# Side-chain swaps in a nanobody against an NTF2 domain-containing protein

The target was an NTF2 domain-containing protein from Pentapetalae.

Target sequence: MDPDAVAKAFVEHYYSTFDANRSGLANLYRESSMMTFEGQKGSQGIVAKLTSLPFQQCKHSITTVDCQPTGPAGGMLVFVSGNLQLVGEQRALKFSQTFHLMSTLQGDVYVLNDIYRLNHA

Starting nanobody, numbered sequentially along the chain: QVQLQESGGGLVQPGGSLRLSCAASGSVSSIDGMGWYRQVPGKERELVATIIGGYLKIFADSARGRFTISRGNAKNTVYLQMNNLKPEDTAVYYCWSRESGPGGKETWGQGTQVTVSS

Predicted starting complex, target first:
Amino acid sequence: MDPDAVAKAFVEHYYSTFDANRSGLANLYRESSMMTFEGQKGSQGIVAKLTSLPFQQCKHSITTVDCQPTGPAGGMLVFVSGNLQLVGEQRALKFSQTFHLMSTLQGDVYVLNDIYRLNHA
Amino acid sequence: QVQLQESGGGLVQPGGSLRLSCAASGSVSSIDGMGWYRQVPGKERELVATIIGGYLKIFADSARGRFTISRGNAKNTVYLQMNNLKPEDTAVYYCWSRESGPGGKETWGQGTQVTVSS
Repeated sequence: MDPDAVAKAFVEHYYSTFDANRSGLANLYRESSMMTFEGQKGSQGIVAKLTSLPFQQCKHSITTVDCQPTGPAGGMLVFVSGNLQLVGEQRALKFSQTFHLMSTLQGDVYVLNDIYRLNHA
Repeated sequence: QVQLQESGGGLVQPGGSLRLSCAASGSVSSIDGMGWYRQVPGKERELVATIIGGYLKIFADSARGRFTISRGNAKNTVYLQMNNLKPEDTAVYYCWSRESGPGGKETWGQGTQVTVSS
């Protein structure tokens, strides 16, 4: 499996779902998953946190996607940067996000670690 | 336009198996994901399994280990093999597809009933 192709497919799926219906991200996270959002770390209620964000309508535009395999266990580190446009805001916000993706023995993928930053100038 | 047609639902005893099929027709060249959701009356529709980009598989916890998902080779068909079925799997199962690109459109089938009962 080409790591760049996996990373690209994941990123397109993640932000498509985030922007369209972010409750649909629930199946990408496990109880063991951890997310840090703007410096706030949490492992429970990740999807509830995402759906509570004050983003009525938003659009992620991806600028870069980088990936690296993480050791022999089949994990993948994915780094994303780009712009977030919120309805009602004139300026897009710069964002970056790091995912640590894991594959299960059944062949599906989930997010083990997630760090999201709005990059304030 | 994309149209989705499900088949393969039915009545089965606990522990049994069913294989659902879904065929996409119409403007199918833009589809980058297909899969299955299910809905129990009075509850929201929930993910069962999807394939994105031909190889990115995502399963709900309830399906992992018992269900497998696959796509036909050169065809816009998705299959859900459901093994070791439980009464909790009783629901209407909907085929789902998504178009690639910005604002990718989702399309839903009409649904097929799966009933697991002794």

All structures and binding effects below were computed rather than measured, and they may be mistaken.

## 1. I58F

Compared with the starting baseline, I58F in CDR2 was computed to be negative for binding. Neither nanobody could be placed reliably on the target, so no contact explained the cost of the larger, aromatic side chain.

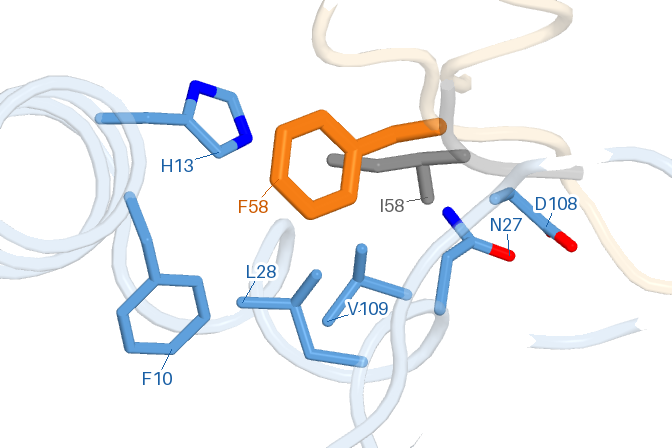
The I58F swap, with the old side chain in gray, the new one in orange and target residues, including Phe10, Asn27 and Leu28, in blue. Only one of the repeated predictions is pictured each time, with dashes for its possible hydrogen bonds; some don't hold up in repeat predictions, and the text doesn't count them.

## 2. R98E

The prediction for R98E in CDR3 was flat binding. The swap reversed a charge, but the pose remained uncertain and revealed no partner for either residue. Arg98 was retained.

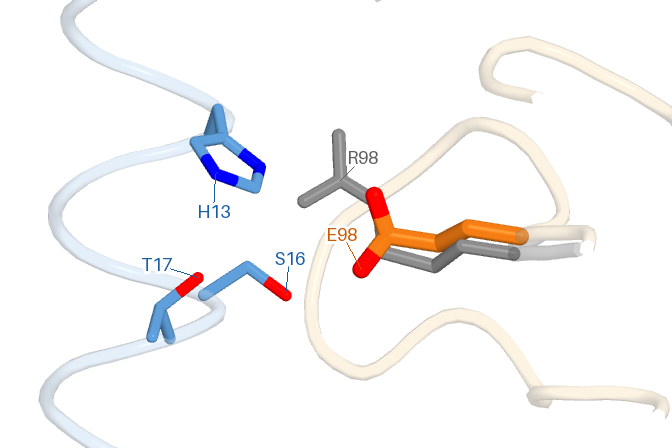
R98E with target His13, Ser16 and Thr17.

## 3. R98G

Against the target, R98G made for a worse predicted binder. Glycine removed the side chain and may have loosened CDR3, although there was no dependable pose in which to check this.

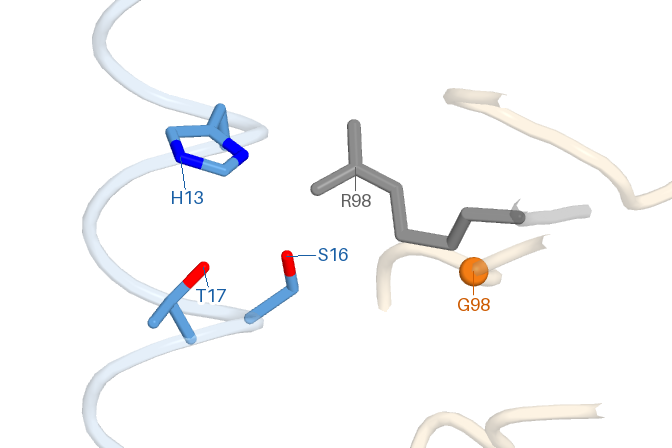
R98G with target His13, Ser16 and Thr17.

## 4. L56F

Relative to the baseline, L56F in CDR2 was modelled as unfavorable for binding. The swap kept the position hydrophobic while adding bulk, but the complex was too uncertain to suggest a cause.

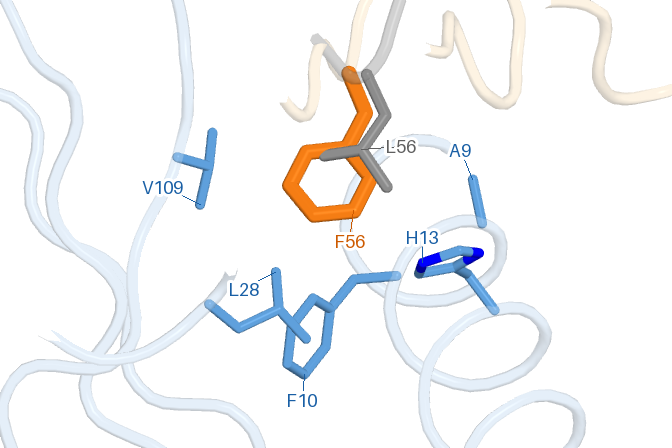
L56F with target Ala9, Phe10 and Val109.

## 5. K57H

For K57H in CDR2, predicted binding went down. Histidine is shorter than lysine and mostly uncharged, but without a settled pose neither difference could be tied to a contact.

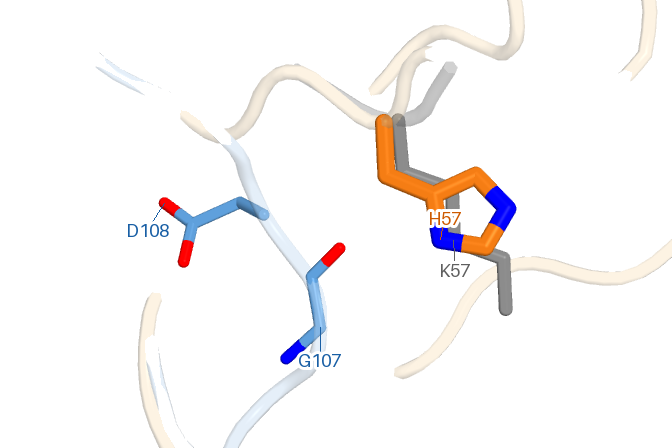
K57H with target Gly107 and Asp108.

## 6. I52L

I52L in CDR2 gave a poorer binder in the prediction. Only the branching of the side chain changed, and the placement on the target remained unresolved. The starting sequence stayed the baseline.

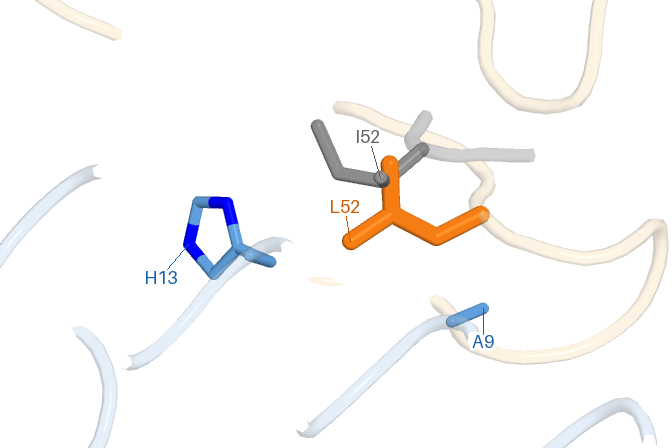
I52L with target Ala9 and His13.

## 7. G33A

G33A in CDR1 was computed to be positive for binding, and the mutant became the baseline. The nanobody now adopted a credible pose, yet Ala33 made no consistent contact with the target. Alanine restricts the backbone more than glycine does, so it may have helped indirectly by steadying the loop.

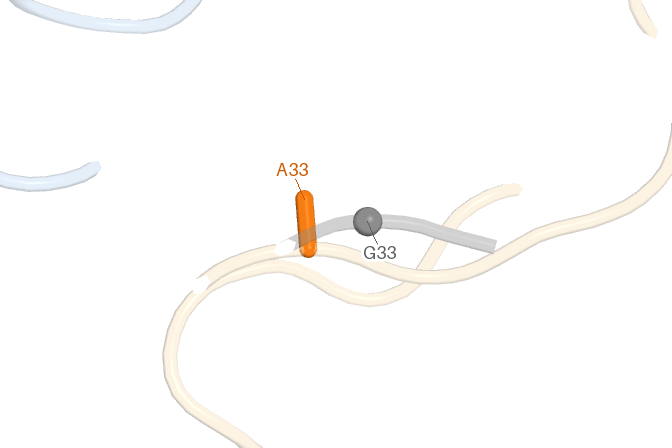
G33A, with no target residue near enough to be drawn.

## 8. P102L

With P102L in CDR3, predicted binding rose sharply, and the swap joined G33A in the baseline. Pro102 had only grazed target Lys59. Leu102 lay against Glu12 and Tyr15 on a target helix and Ser61 and Ile62 on a strand. The backbones of its neighbors Gly101 and Gly103 also gained hydrogen bonds to target Glu12 and Ser16, respectively.

Leucine probably supplied nonpolar surface that bridged helix and strand, while removing the proline ring may have freed the loop to form those bonds.

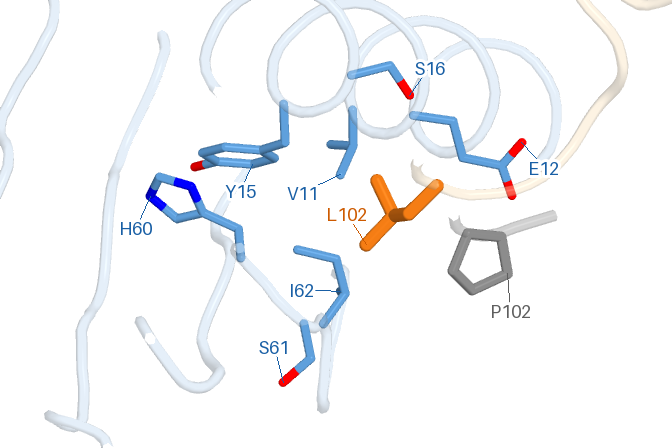
P102L with target Glu12, Tyr15, Ser16, Ser61 and Ile62.

## 9. K57G

K57G made for a much worse predicted binder. Lys57 had rested against target Asp108 and formed a backbone-to-backbone hydrogen bond with Val109. Gly57 kept the bond but lost the Asp108 contact, and the nanobody's Leu102 lost touch with target Tyr15. The backbone bond alone was apparently insufficient. A long, positive side chain beside the aspartate would also fit the earlier setback with histidine.

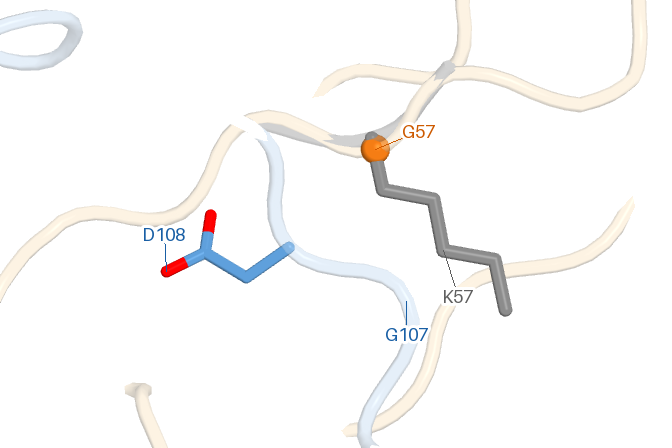
K57G with target Gly107 and Asp108.

## 10. L56F

Computed against the current baseline, L56F was flat for binding, and Leu56 was kept. Both side chains touched target Ala9, Phe10 and Val109. The nanobody's Tyr55 gained packing with target Ala5 and Ala9 but lost its hydrogen bond to the Ala5 backbone, while Leu102 lost contact with Ile62. This hydrophobic patch seemed to accommodate the ring without rewarding it.

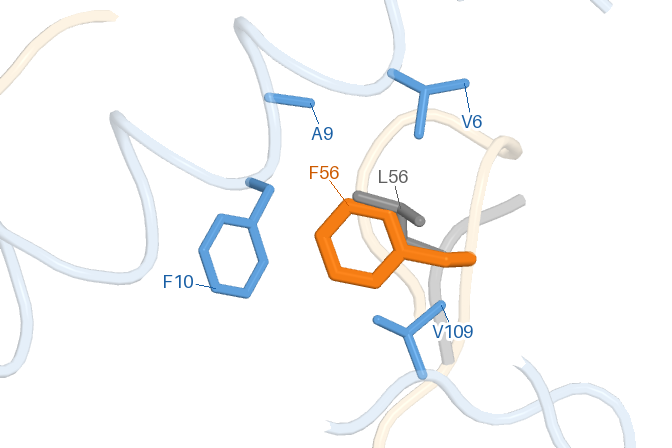
L56F with target Val6, Ala9, Phe10 and Val109.

## 11. T50K

The prediction for T50K in CDR2 was a steep fall in binding. Thr50 had made only glancing contact with target His13, but with lysine there the nanobody no longer had a reliable pose. A long, charged side chain may have found too little room at this position.

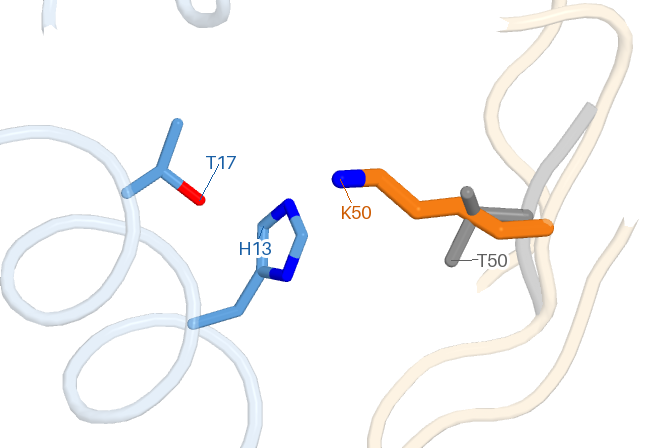
T50K laid onto the earlier design's pose, with target His13 and Thr17.

## 12. D32L

Against the target, D32L in CDR1 made for a better predicted binder, and it was carried forward with G33A and P102L. Asp32 had placed a negative charge close to target Glu12. Leu32 instead nestled against Ala9, Glu12 and His13, so the swap probably both relieved repulsion and covered more of the helix.

The gain came despite losses elsewhere. Leu56 lost contact with target Ala9, and target His13 lost both its packing with Ile58 and its hydrogen bond with Arg98.

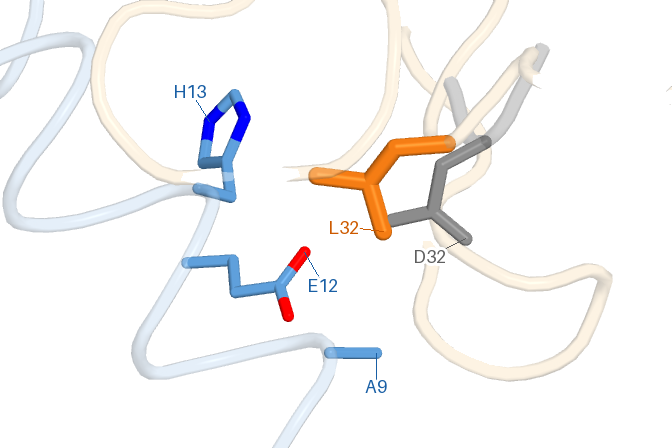
D32L with target Ala9, Glu12 and His13.

## 13. I58F

On the new baseline, I58F was again computed to be negative for binding. Ile58 had touched target Asn27 and Leu28. Phe58 kept these, reached Phe10, Val109 and Tyr110, and formed a backbone hydrogen bond to Asn27. The nanobody's Thr50 also bonded to Asn27, and its Trp96 met His13.

However, framework Arg64 left target Gln106 and Asp108 for Arg30, a residue of like charge. That shift may have outweighed the gains, although the contacts did not settle the cause.

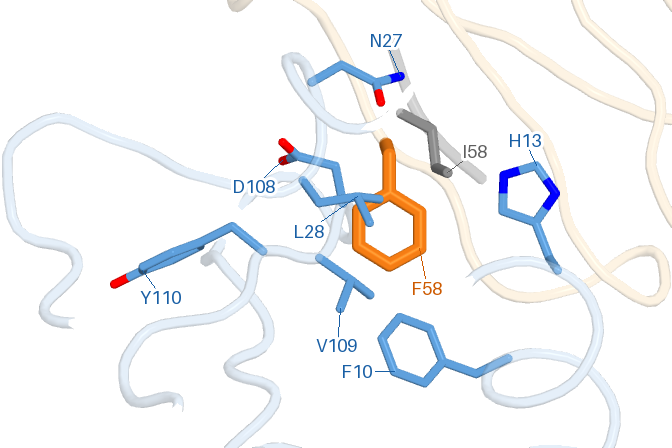
I58F with target Phe10, Asn27, Leu28, Val109 and Tyr110.

## 14. Y55V

For Y55V in CDR2, predicted binding was essentially level, and Tyr55 stayed. Valine touched target Met1 and Val6 just as tyrosine had. A small hydrophobic side chain therefore appeared sufficient near the target's amino terminus.

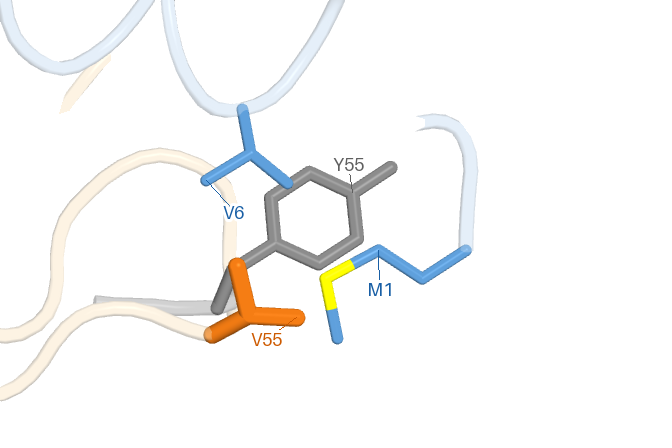
Y55V with target Met1 and Val6.

## 15. V28I

V28I in CDR1 left the predicted binder about as good as before and was not adopted. Neither residue made lasting contact with the target, so the extra carbon presumably had nothing to engage.

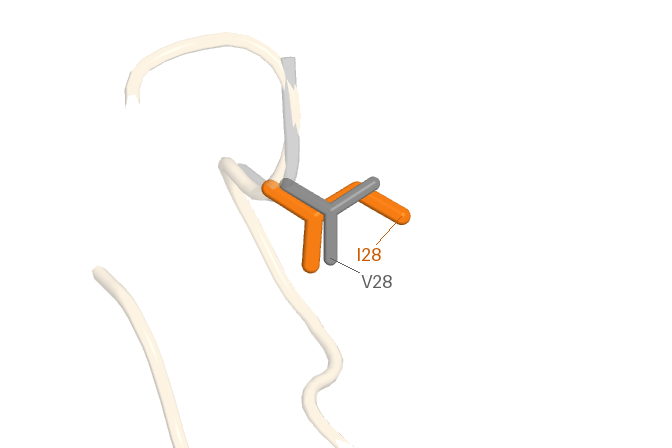
V28I, with no target residue within drawing range.

## 16. R98G

Set against the current baseline, R98G was computed to be strongly negative for binding. Arg98 had leaned on target Ser16, whereas Gly98 made no persistent contact. Leu56 regained target Ala9, but Leu102 came away from Glu12, Ser61 and Ile62.

Position 98 thus seemed to support the CDR3 loop that presented Leu102. Since glutamate had been tolerated in the starting design, having a side chain may have mattered more than its charge.

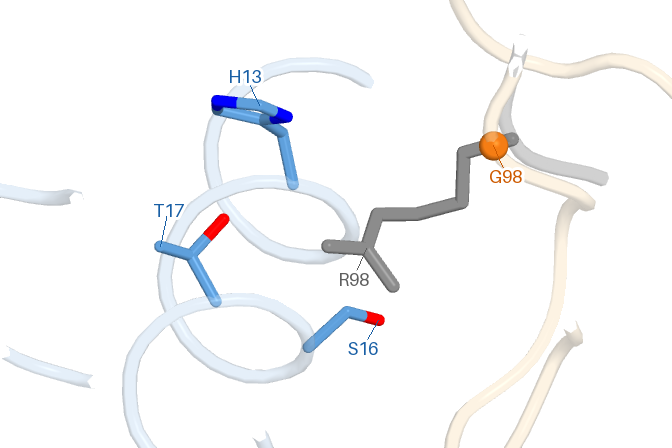
R98G with target His13, Ser16 and Thr17.

## 17. F59D

With F59D in CDR2, predicted binding dropped heavily, and Phe59 was retained. The ring had lain against target Asp108. Asp59 still touched that residue but brought a like charge to it. Repulsion plausibly unsettled the region, since Lys57 lost contact with target Asp108, Arg64 with Gln106, and Tyr55 with Val6.

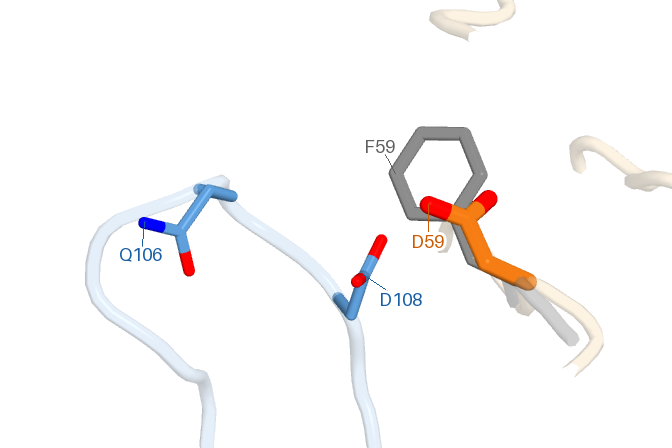
F59D with target Gln106 and Asp108.

## The resulting design

The best design carried D32L, G33A and P102L. It was predicted to bind far better than the starting nanobody, with a confidently modelled interface.

Final sequence: QVQLQESGGGLVQPGGSLRLSCAASGSVSSILAMGWYRQVPGKERELVATIIGGYLKIFADSARGRFTISRGNAKNTVYLQMNNLKPEDTAVYYCWSRESGLGGKETWGQGTQVTVSS

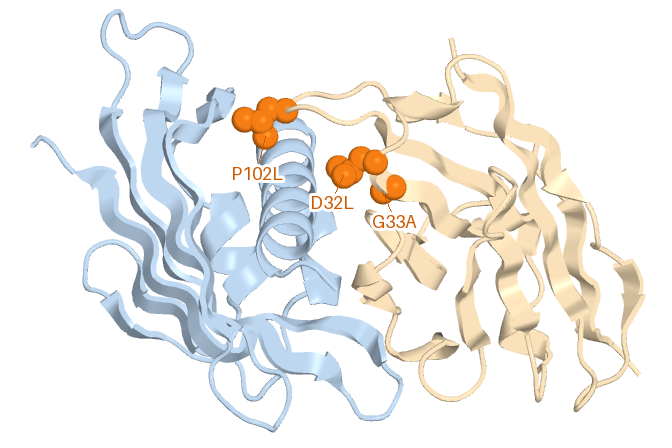
The whole final complex, with the target in pale blue, the nanobody in pale orange and the side chains that differ from the start as orange spheres.

## What the predictions favored

Around target Glu12, the predictions favored aliphatic side chains. The nanobody's Leu32 covered Ala9, Glu12 and His13, while Leu102 reached from Glu12 to Ser61 and Ile62, flanked by backbone hydrogen bonds from Gly101 and Gly103. Alanine at position 33 and a substantial side chain at 98 appeared to support this arrangement.

In CDR2, the predictions favored hydrophobic residues of moderate size: Ile52 against target Ala9 and His13, Leu56 against Val6, Phe10 and Val109, and Ile58 against Asn27 and Leu28. Position 55 accepted tyrosine or valine. Target Asp108 was best served by positive or nonpolar neighbors, namely Lys57, Phe59 and Arg64, the last forming a salt bridge with it.

The predictions argued against negative charge beside target Glu12 or Asp108, glycine at nanobody positions 57 or 98, and lysine at 50. Enlarging residues 56 or 58 to phenylalanine brought no computed benefit, even when it added contacts.